A nanobody against a DnaK suppressor-like N-terminal domain

An arginine stood out on the helical face of the target, the N-terminal domain of a DnaK suppressor-like protein from Gammaproteobacteria. It offered a nanobody both a charge to pair with and a long stem to lean against. Structures and binding outcomes here were all computed, with no affinity measurements behind them.

Target sequence: MTIDLQAKKAELLSKREELLNRLDAIKKDYANGLSADSEEQALQLENAEVLAEISRVTNEDLQKVTQAIERIEHELAQ

Starting nanobody: EVQLVESGGGLVQPGGSLRLSCAASGVISNVDYTGWFRQAPGKGREFVATHIIILGDGRTNYADSVKGRFTISRDNAGNSVYLQMNSLRAEDTAVYYCLFVTLPRNSGRRNRFYWGQGTQVTVSS

Computed backbone of the complex, before any changes:
Amino acid sequence: MTIDLQAKKAELLSKREELLNRLDAIKKDYANGLSADSEEQALQLENAEVLAEISRVTNEDLQKVTQAIERIEHELAQ
Amino acid sequence: EVQLVESGGGLVQPGGSLRLSCAASGVISNVDYTGWFRQAPGKGREFVATHIIILGDGRTNYADSVKGRFTISRDNAGNSVYLQMNSLRAEDTAVYYCLFVTLPRNSGRRNRFYWGQGTQVTVSS
Repeated sequence: MTIDLQAKKAELLSKREELLNRLDAIKKDYANGLSADSEEQALQLENAEVLAEISRVTNEDLQKVTQAIERIEHELAQ
Repeated sequence: EVQLVESGGGLVQPGGSLRLSCAASGVISNVDYTGWFRQAPGKGREFVATHIIILGDGRTNYADSVKGRFTISRDNAGNSVYLQMNSLRAEDTAVYYCLFVTLPRNSGRRNRFYWGQGTQVTVSS
């Protein structure tokens, strides 16, 4: 009897990598700093609030994927 | 040069309903975040609703002041986003803005923010 847990784990690992790449993209955006131009700076601050929300949701999904991988790894160790 | 255009605003009585639409003038690939914000006179821009597609079908979130009354939705192609507003109240009066955000799938690209120009919603007797 074949249990396709290895294939499911591979899919989750790929999703985890995608989530980490998205968090890295947000981190790089923050590293660019604020513009000295007051109009551009105001836009950057508004966008930073949006990026913080995207980061929060992405971290929630990352947590779910990590927990799912751990459950599969536990089953595979049986 | 892609722009977002909101529509569907107007004058409505308390308890009424409106449906806002937001459409891109061209193709925007990899839209991970769509959202609605609003700005009342003399106030800062405030979060209303978001639909984020990071995994699966995406997730929605709402400001507490609109939960149960407003519903965000998005077409399958991701070119349009909507806000169904029910049981409207005077405090919902504001200019409503839509936002699309793209996050890069590979290195070397930047996050892109596409803000709409806004549509007025006025709730008054």

That arginine, the target's Arg22, began in a salt bridge with the nanobody's Asp32. Nearby ran a hydrophobic strip including the target's Ile26, Val50, Leu51, Ile54 and Val57. Numbering is sequential along each chain, and residues not assigned to the target are the nanobody's. Each trial altered the working design, the best so far.

The first trial made two CDR3 swaps, Leu99→Trp and Arg105→Lys. Leu99 had rested on the target's Val50, and Arg105 near the like-charged target Arg22. This form was predicted to grip less tightly. No reliable pose emerged, so crowding by tryptophan was only a guess.

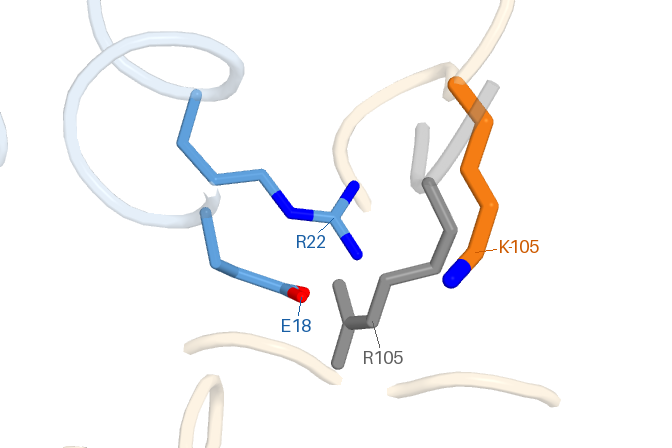
Arg105→Lys beside the target's Glu18 and Arg22, with the old side chain gray, the new one orange and target residues blue. Throughout, dashed lines are the polar contacts of just the one model drawn; the text counts only contacts that most of the models share.

Next came Phe113→Tyr in CDR3, where the ring had lain against the target's Asn47, Val50 and Leu51. With tyrosine included, the binder was expected to track the working design closely. It gained a hydrogen bond to the target's Asp29 but left Val50, apparently an even trade, and was not kept.

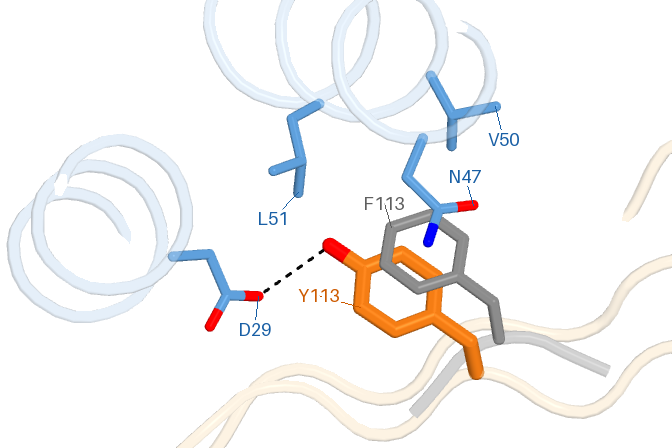
Phe113→Tyr with the target's Asp29, Asn47, Val50 and Leu51.

Phe113→Asn was then paired with Arg59→Val in CDR2. Arg59 had touched the target's Val57 and formed salt bridges with its Glu60 and Asp61. Predicted binding strength fell. No dependable pose was found, but losing an aromatic ring and a paired charge together was plausibly costly.

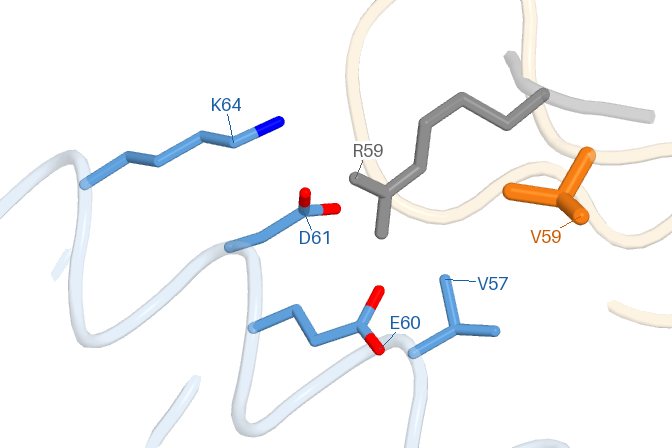
Arg59→Val with the target's Val57, Glu60, Asp61 and Lys64.

The fourth trial combined Leu55→Ala and Asp57→Ile in CDR2. Leu55 had touched the target's Lys15, Asp61 and Val65, while Asp57 had no lasting partner. The variant was expected to bind more tightly and became the working design. Ala55 made a backbone hydrogen bond to the target's Lys15 and nestled against its Glu18 and Leu19, while Ile57 met its Asp61. The loop may have seated better, and removing an acid near that aspartate may have helped.

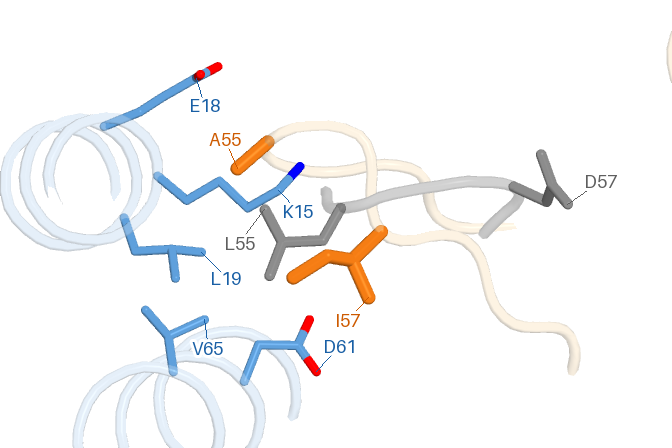
Leu55→Ala and Asp57→Ile with the target's Lys15, Glu18, Leu19 and Asp61.

Gly56→Thr in CDR2 came with Leu103→Phe in CDR3. Gly56 had grazed the target's Lys15; Leu103 had lain against its Arg22 and Ile26. This form was modelled as gripping less tightly. Phenylalanine also reached the target's Leu51 and Ile54, but Ala55 lost its hydrogen bond, suggesting that added bulk had shifted the fit.

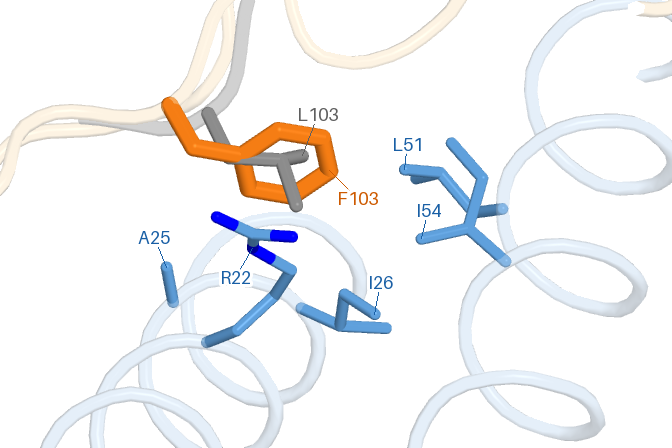
Leu103→Phe with the target's Arg22, Ile26, Leu51 and Ile54.

Leu103→Glu was then tried with Asn111→Tyr, also in CDR3, where asparagine had hydrogen-bonded to the target's Asp29 and touched its Leu51. With both included, the binder was predicted to underperform the working design. Glu103 formed a salt bridge with the target's Arg22 but left its Ile26 and approached its acidic Glu18. Tyr111 traded the hydrogen bond for hydrophobic contact, and Ala55 lost its hold. The new ion pair probably could not repay these losses.

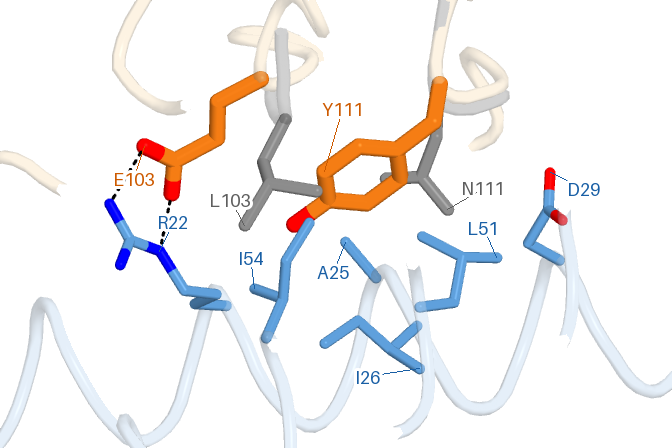
Leu103→Glu and Asn111→Tyr with the target's Arg22, Ile26, Asp29 and Leu51.

The seventh trial made Ala55→Tyr and Arg59→His, replacing the residues that held the target's Lys15 and its Glu60 and Asp61, respectively. Computed binding strength seemed lower. Tyrosine lay against the target's Ser14 instead, and histidine only brushed its Asp61, presumably too short and too weakly charged to replace arginine.

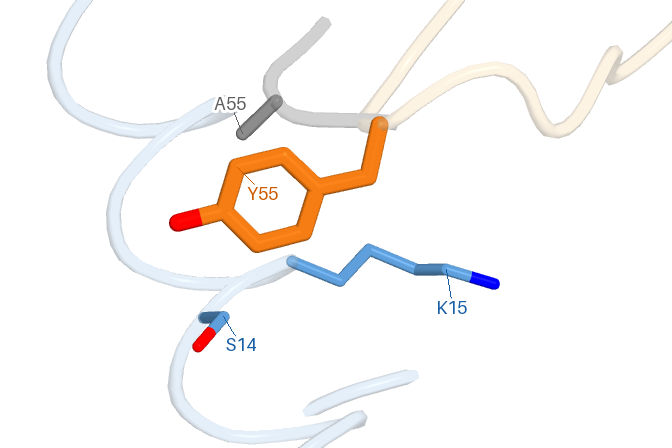
Ala55→Tyr with the target's Ser14 and Lys15, the old binder laid onto the new pose.

Arg105→Lys returned with Phe113→Trp, changing the charge-bearing side chain near the target's Arg22 and the ring over its Val50 and Leu51. The variant was expected to bind far less tightly. No trustworthy pose was obtained; tryptophan may have been too large, though lysine had now featured in two weaker designs.

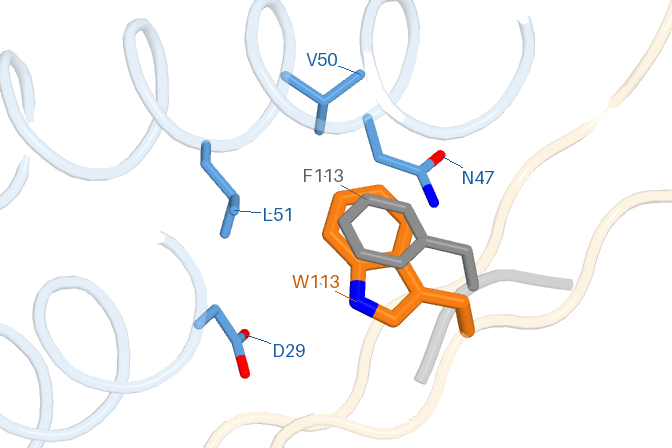
Phe113→Trp with the target's Asp29, Asn47, Val50 and Leu51.

Leu103→Phe was next tested alone, at the contact with the target's Arg22 and Ile26. This form was predicted to grip less tightly. The ring added the target's Ile54, but Ala55 again lost its hydrogen bond and Ile52 left the target's Val57. A bulkier residue in CDR3 seemed to unsettle CDR2.

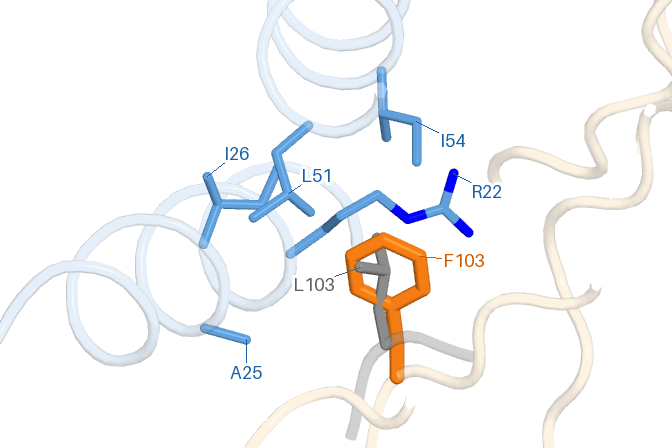
Leu103→Phe with the target's Arg22, Ile26 and Ile54.

The tenth trial joined Ser107→Glu in CDR3 to Phe113→Tyr. Serine had hydrogen-bonded to the target's Lys28, and phenylalanine still lay over its Asn47, Val50 and Leu51. With these swaps, the binder was expected to keep pace with the working design, which was retained. Glu107 formed a salt bridge with the target's Lys28 but neared its Asp24, so attraction and repulsion may have cancelled. Tyr113 kept only the target's Asn47.

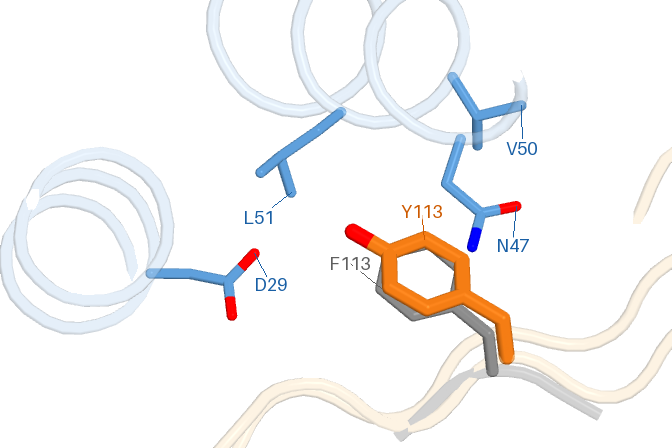
Phe113→Tyr with the target's Asp29, Asn47, Val50 and Leu51.

Ile52→Trp and Ile54→Phe enlarged two CDR2 residues, the first touching the target's Val57, the second its Leu19 and Arg22. Predicted binding strength dropped. The rings found the same partners while Ala55 lost its hydrogen bond, so their bulk perhaps just propped the loop away.

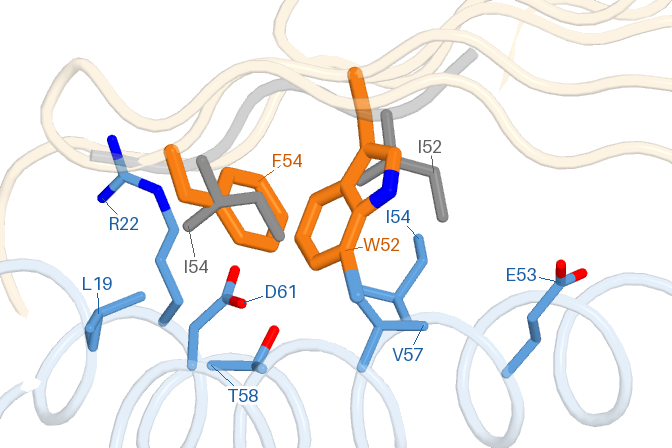
Ile52→Trp and Ile54→Phe with the target's Leu19, Arg22 and Val57.

Ala55→Leu and Ile57→Asn revisited the contacts with the target's Lys15, Glu18, Leu19 and Asp61. The variant was expected to bind about as well as the working design and was not adopted. Leucine touched the same residues as alanine, without the hydrogen bond, and asparagine found no regular partner. This hinted that the earlier gain owed something to removing Asp57's charge.

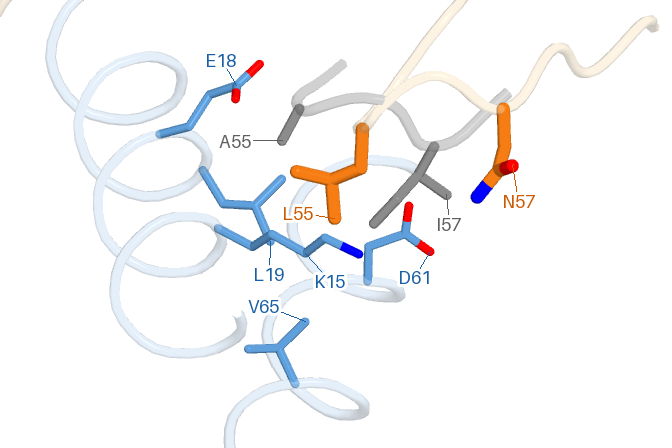
Ala55→Leu and Ile57→Asn with the target's Lys15, Glu18, Leu19 and Asp61.

Tyr33→Gln in CDR1 accompanied Ile52→Ala. Tyrosine had covered the target's Val50 and Ile54, and isoleucine its Val57. This form was modelled as gripping far less tightly. No credible pose remained, plausibly because the hydrophobic strip had lost much of its cover.

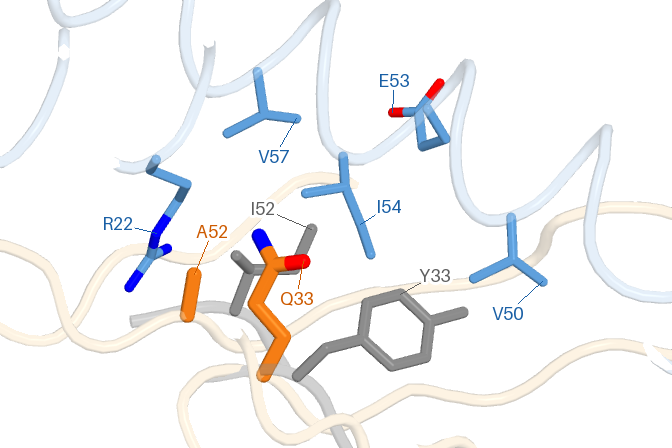
Tyr33→Gln and Ile52→Ala with the target's Val50, Ile54 and Val57.

Asn111→Ala, made alone, removed a side chain that met the target's Asp29 and Leu51. With alanine included, the binder was predicted to outbind the working design, and it took over that role. Ala111 still touched the target's Leu51 and hydrogen-bonded to its Asp29 through the backbone, while Arg110 also reached that aspartate. The smaller residue may have let the loop settle closer.

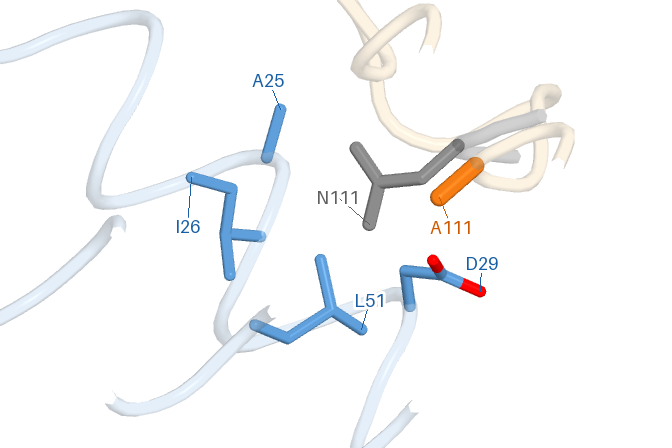
Asn111→Ala with the target's Ala25, Ile26, Asp29 and Leu51.

Arg109→Glu in CDR3 was then combined with Phe113→Tyr. Arg109 had only skimmed the target's Asp29, while Phe113 retained its usual partners. Computed binding strength rose, and both swaps were carried forward. Glu109 remained peripheral and Tyr113 touched just the target's Asn47, so their own contacts did not explain the gain. Elsewhere, Pro104 gained a backbone hydrogen bond to the target's Arg22, and Ser107 bonded to its Asp24 and Lys28, suggesting a reseated loop.

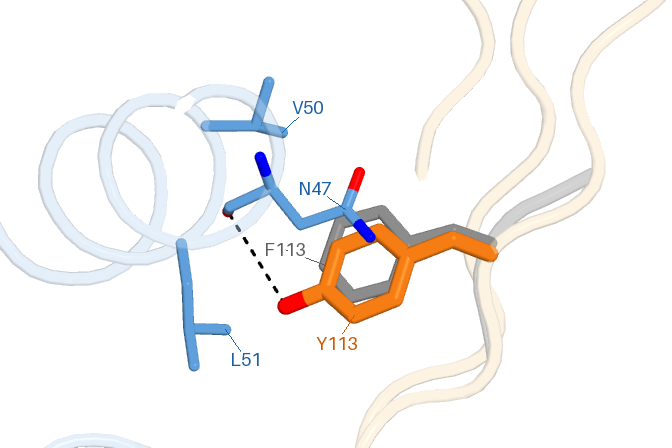
Phe113→Tyr with the target's Asn47, Val50 and Leu51.

Asn30→Gly in CDR1 and Ile53→Val in CDR2 changed residues with no persistent target contact. The variant was expected to bind as well as the working design and was set aside. Neither new residue reached the target, though Ser107 lost its bond to the target's Asp24.

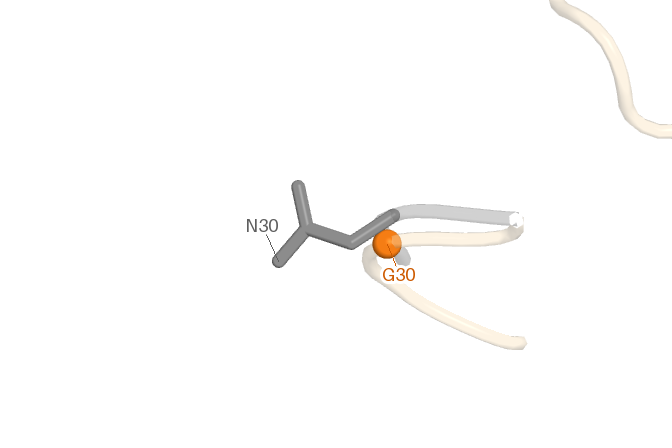
Asn30→Gly, with no target residue near enough to draw.

Asn30→Gly was also tried alone, again away from the target. This form was predicted to grip about as tightly and was not kept. The same Ser107 bond disappeared, so it probably mattered little.

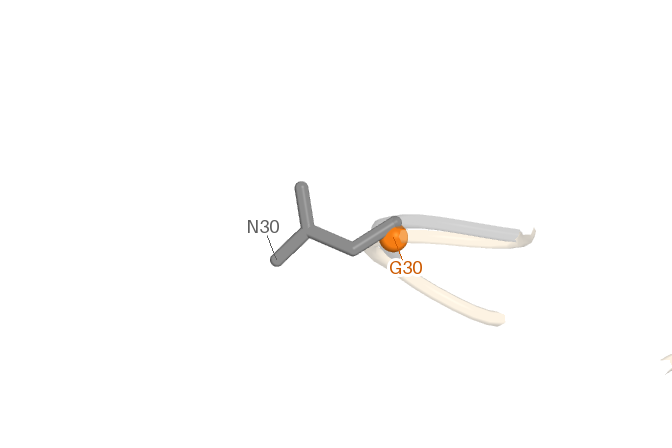
Asn30→Gly alone, with no target residue within drawing range.

The best design overall carried Leu55→Ala, Asp57→Ile, Arg109→Glu, Asn111→Ala and Phe113→Tyr. It was predicted to bind far better than the starting nanobody, with moderate confidence in the modelled interface.

Final nanobody: EVQLVESGGGLVQPGGSLRLSCAASGVISNVDYTGWFRQAPGKGREFVATHIIIAGIGRTNYADSVKGRFTISRDNAGNSVYLQMNSLRAEDTAVYYCLFVTLPRNSGERARYYWGQGTQVTVSS

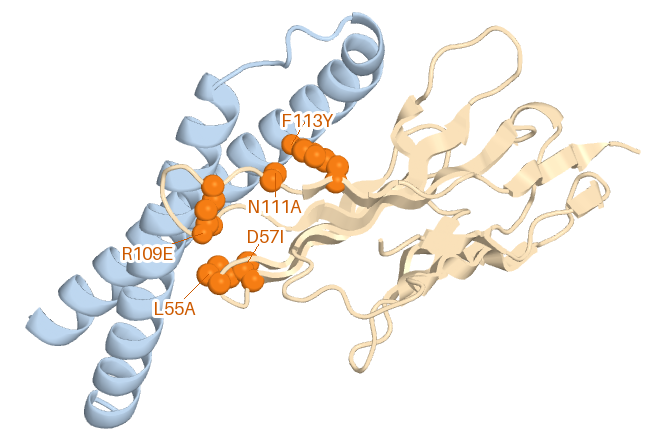
The final complex, with the target pale blue, the binder pale orange and side chains differing from the start as orange spheres.

The predictions favored hydrophobic cover for the target's helical strip: Tyr33, Phe37 and Leu99 over its Val50, Ile52 on its Val57, and Leu103 against its Ile26 and Ile54. Around that core, they favored keeping Arg59 for the target's Glu60 and Asp61, with alanine or leucine at 55, an uncharged residue at 57, alanine at 111 and phenylalanine or tyrosine at 113. Asp32 paired with the target's Arg22 in the final model but was never varied.

The clearest thing to avoid was phenylalanine at 103. Designs with large rings at 52, 54, 55 or 99, tryptophan or asparagine at 113, or reduced cover at 33 and 52 also had weaker predicted binding, although those swaps were only tried in pairs. In these models, the target preferred snugly seated loops to extra bulk or an added salt bridge beside a like charge.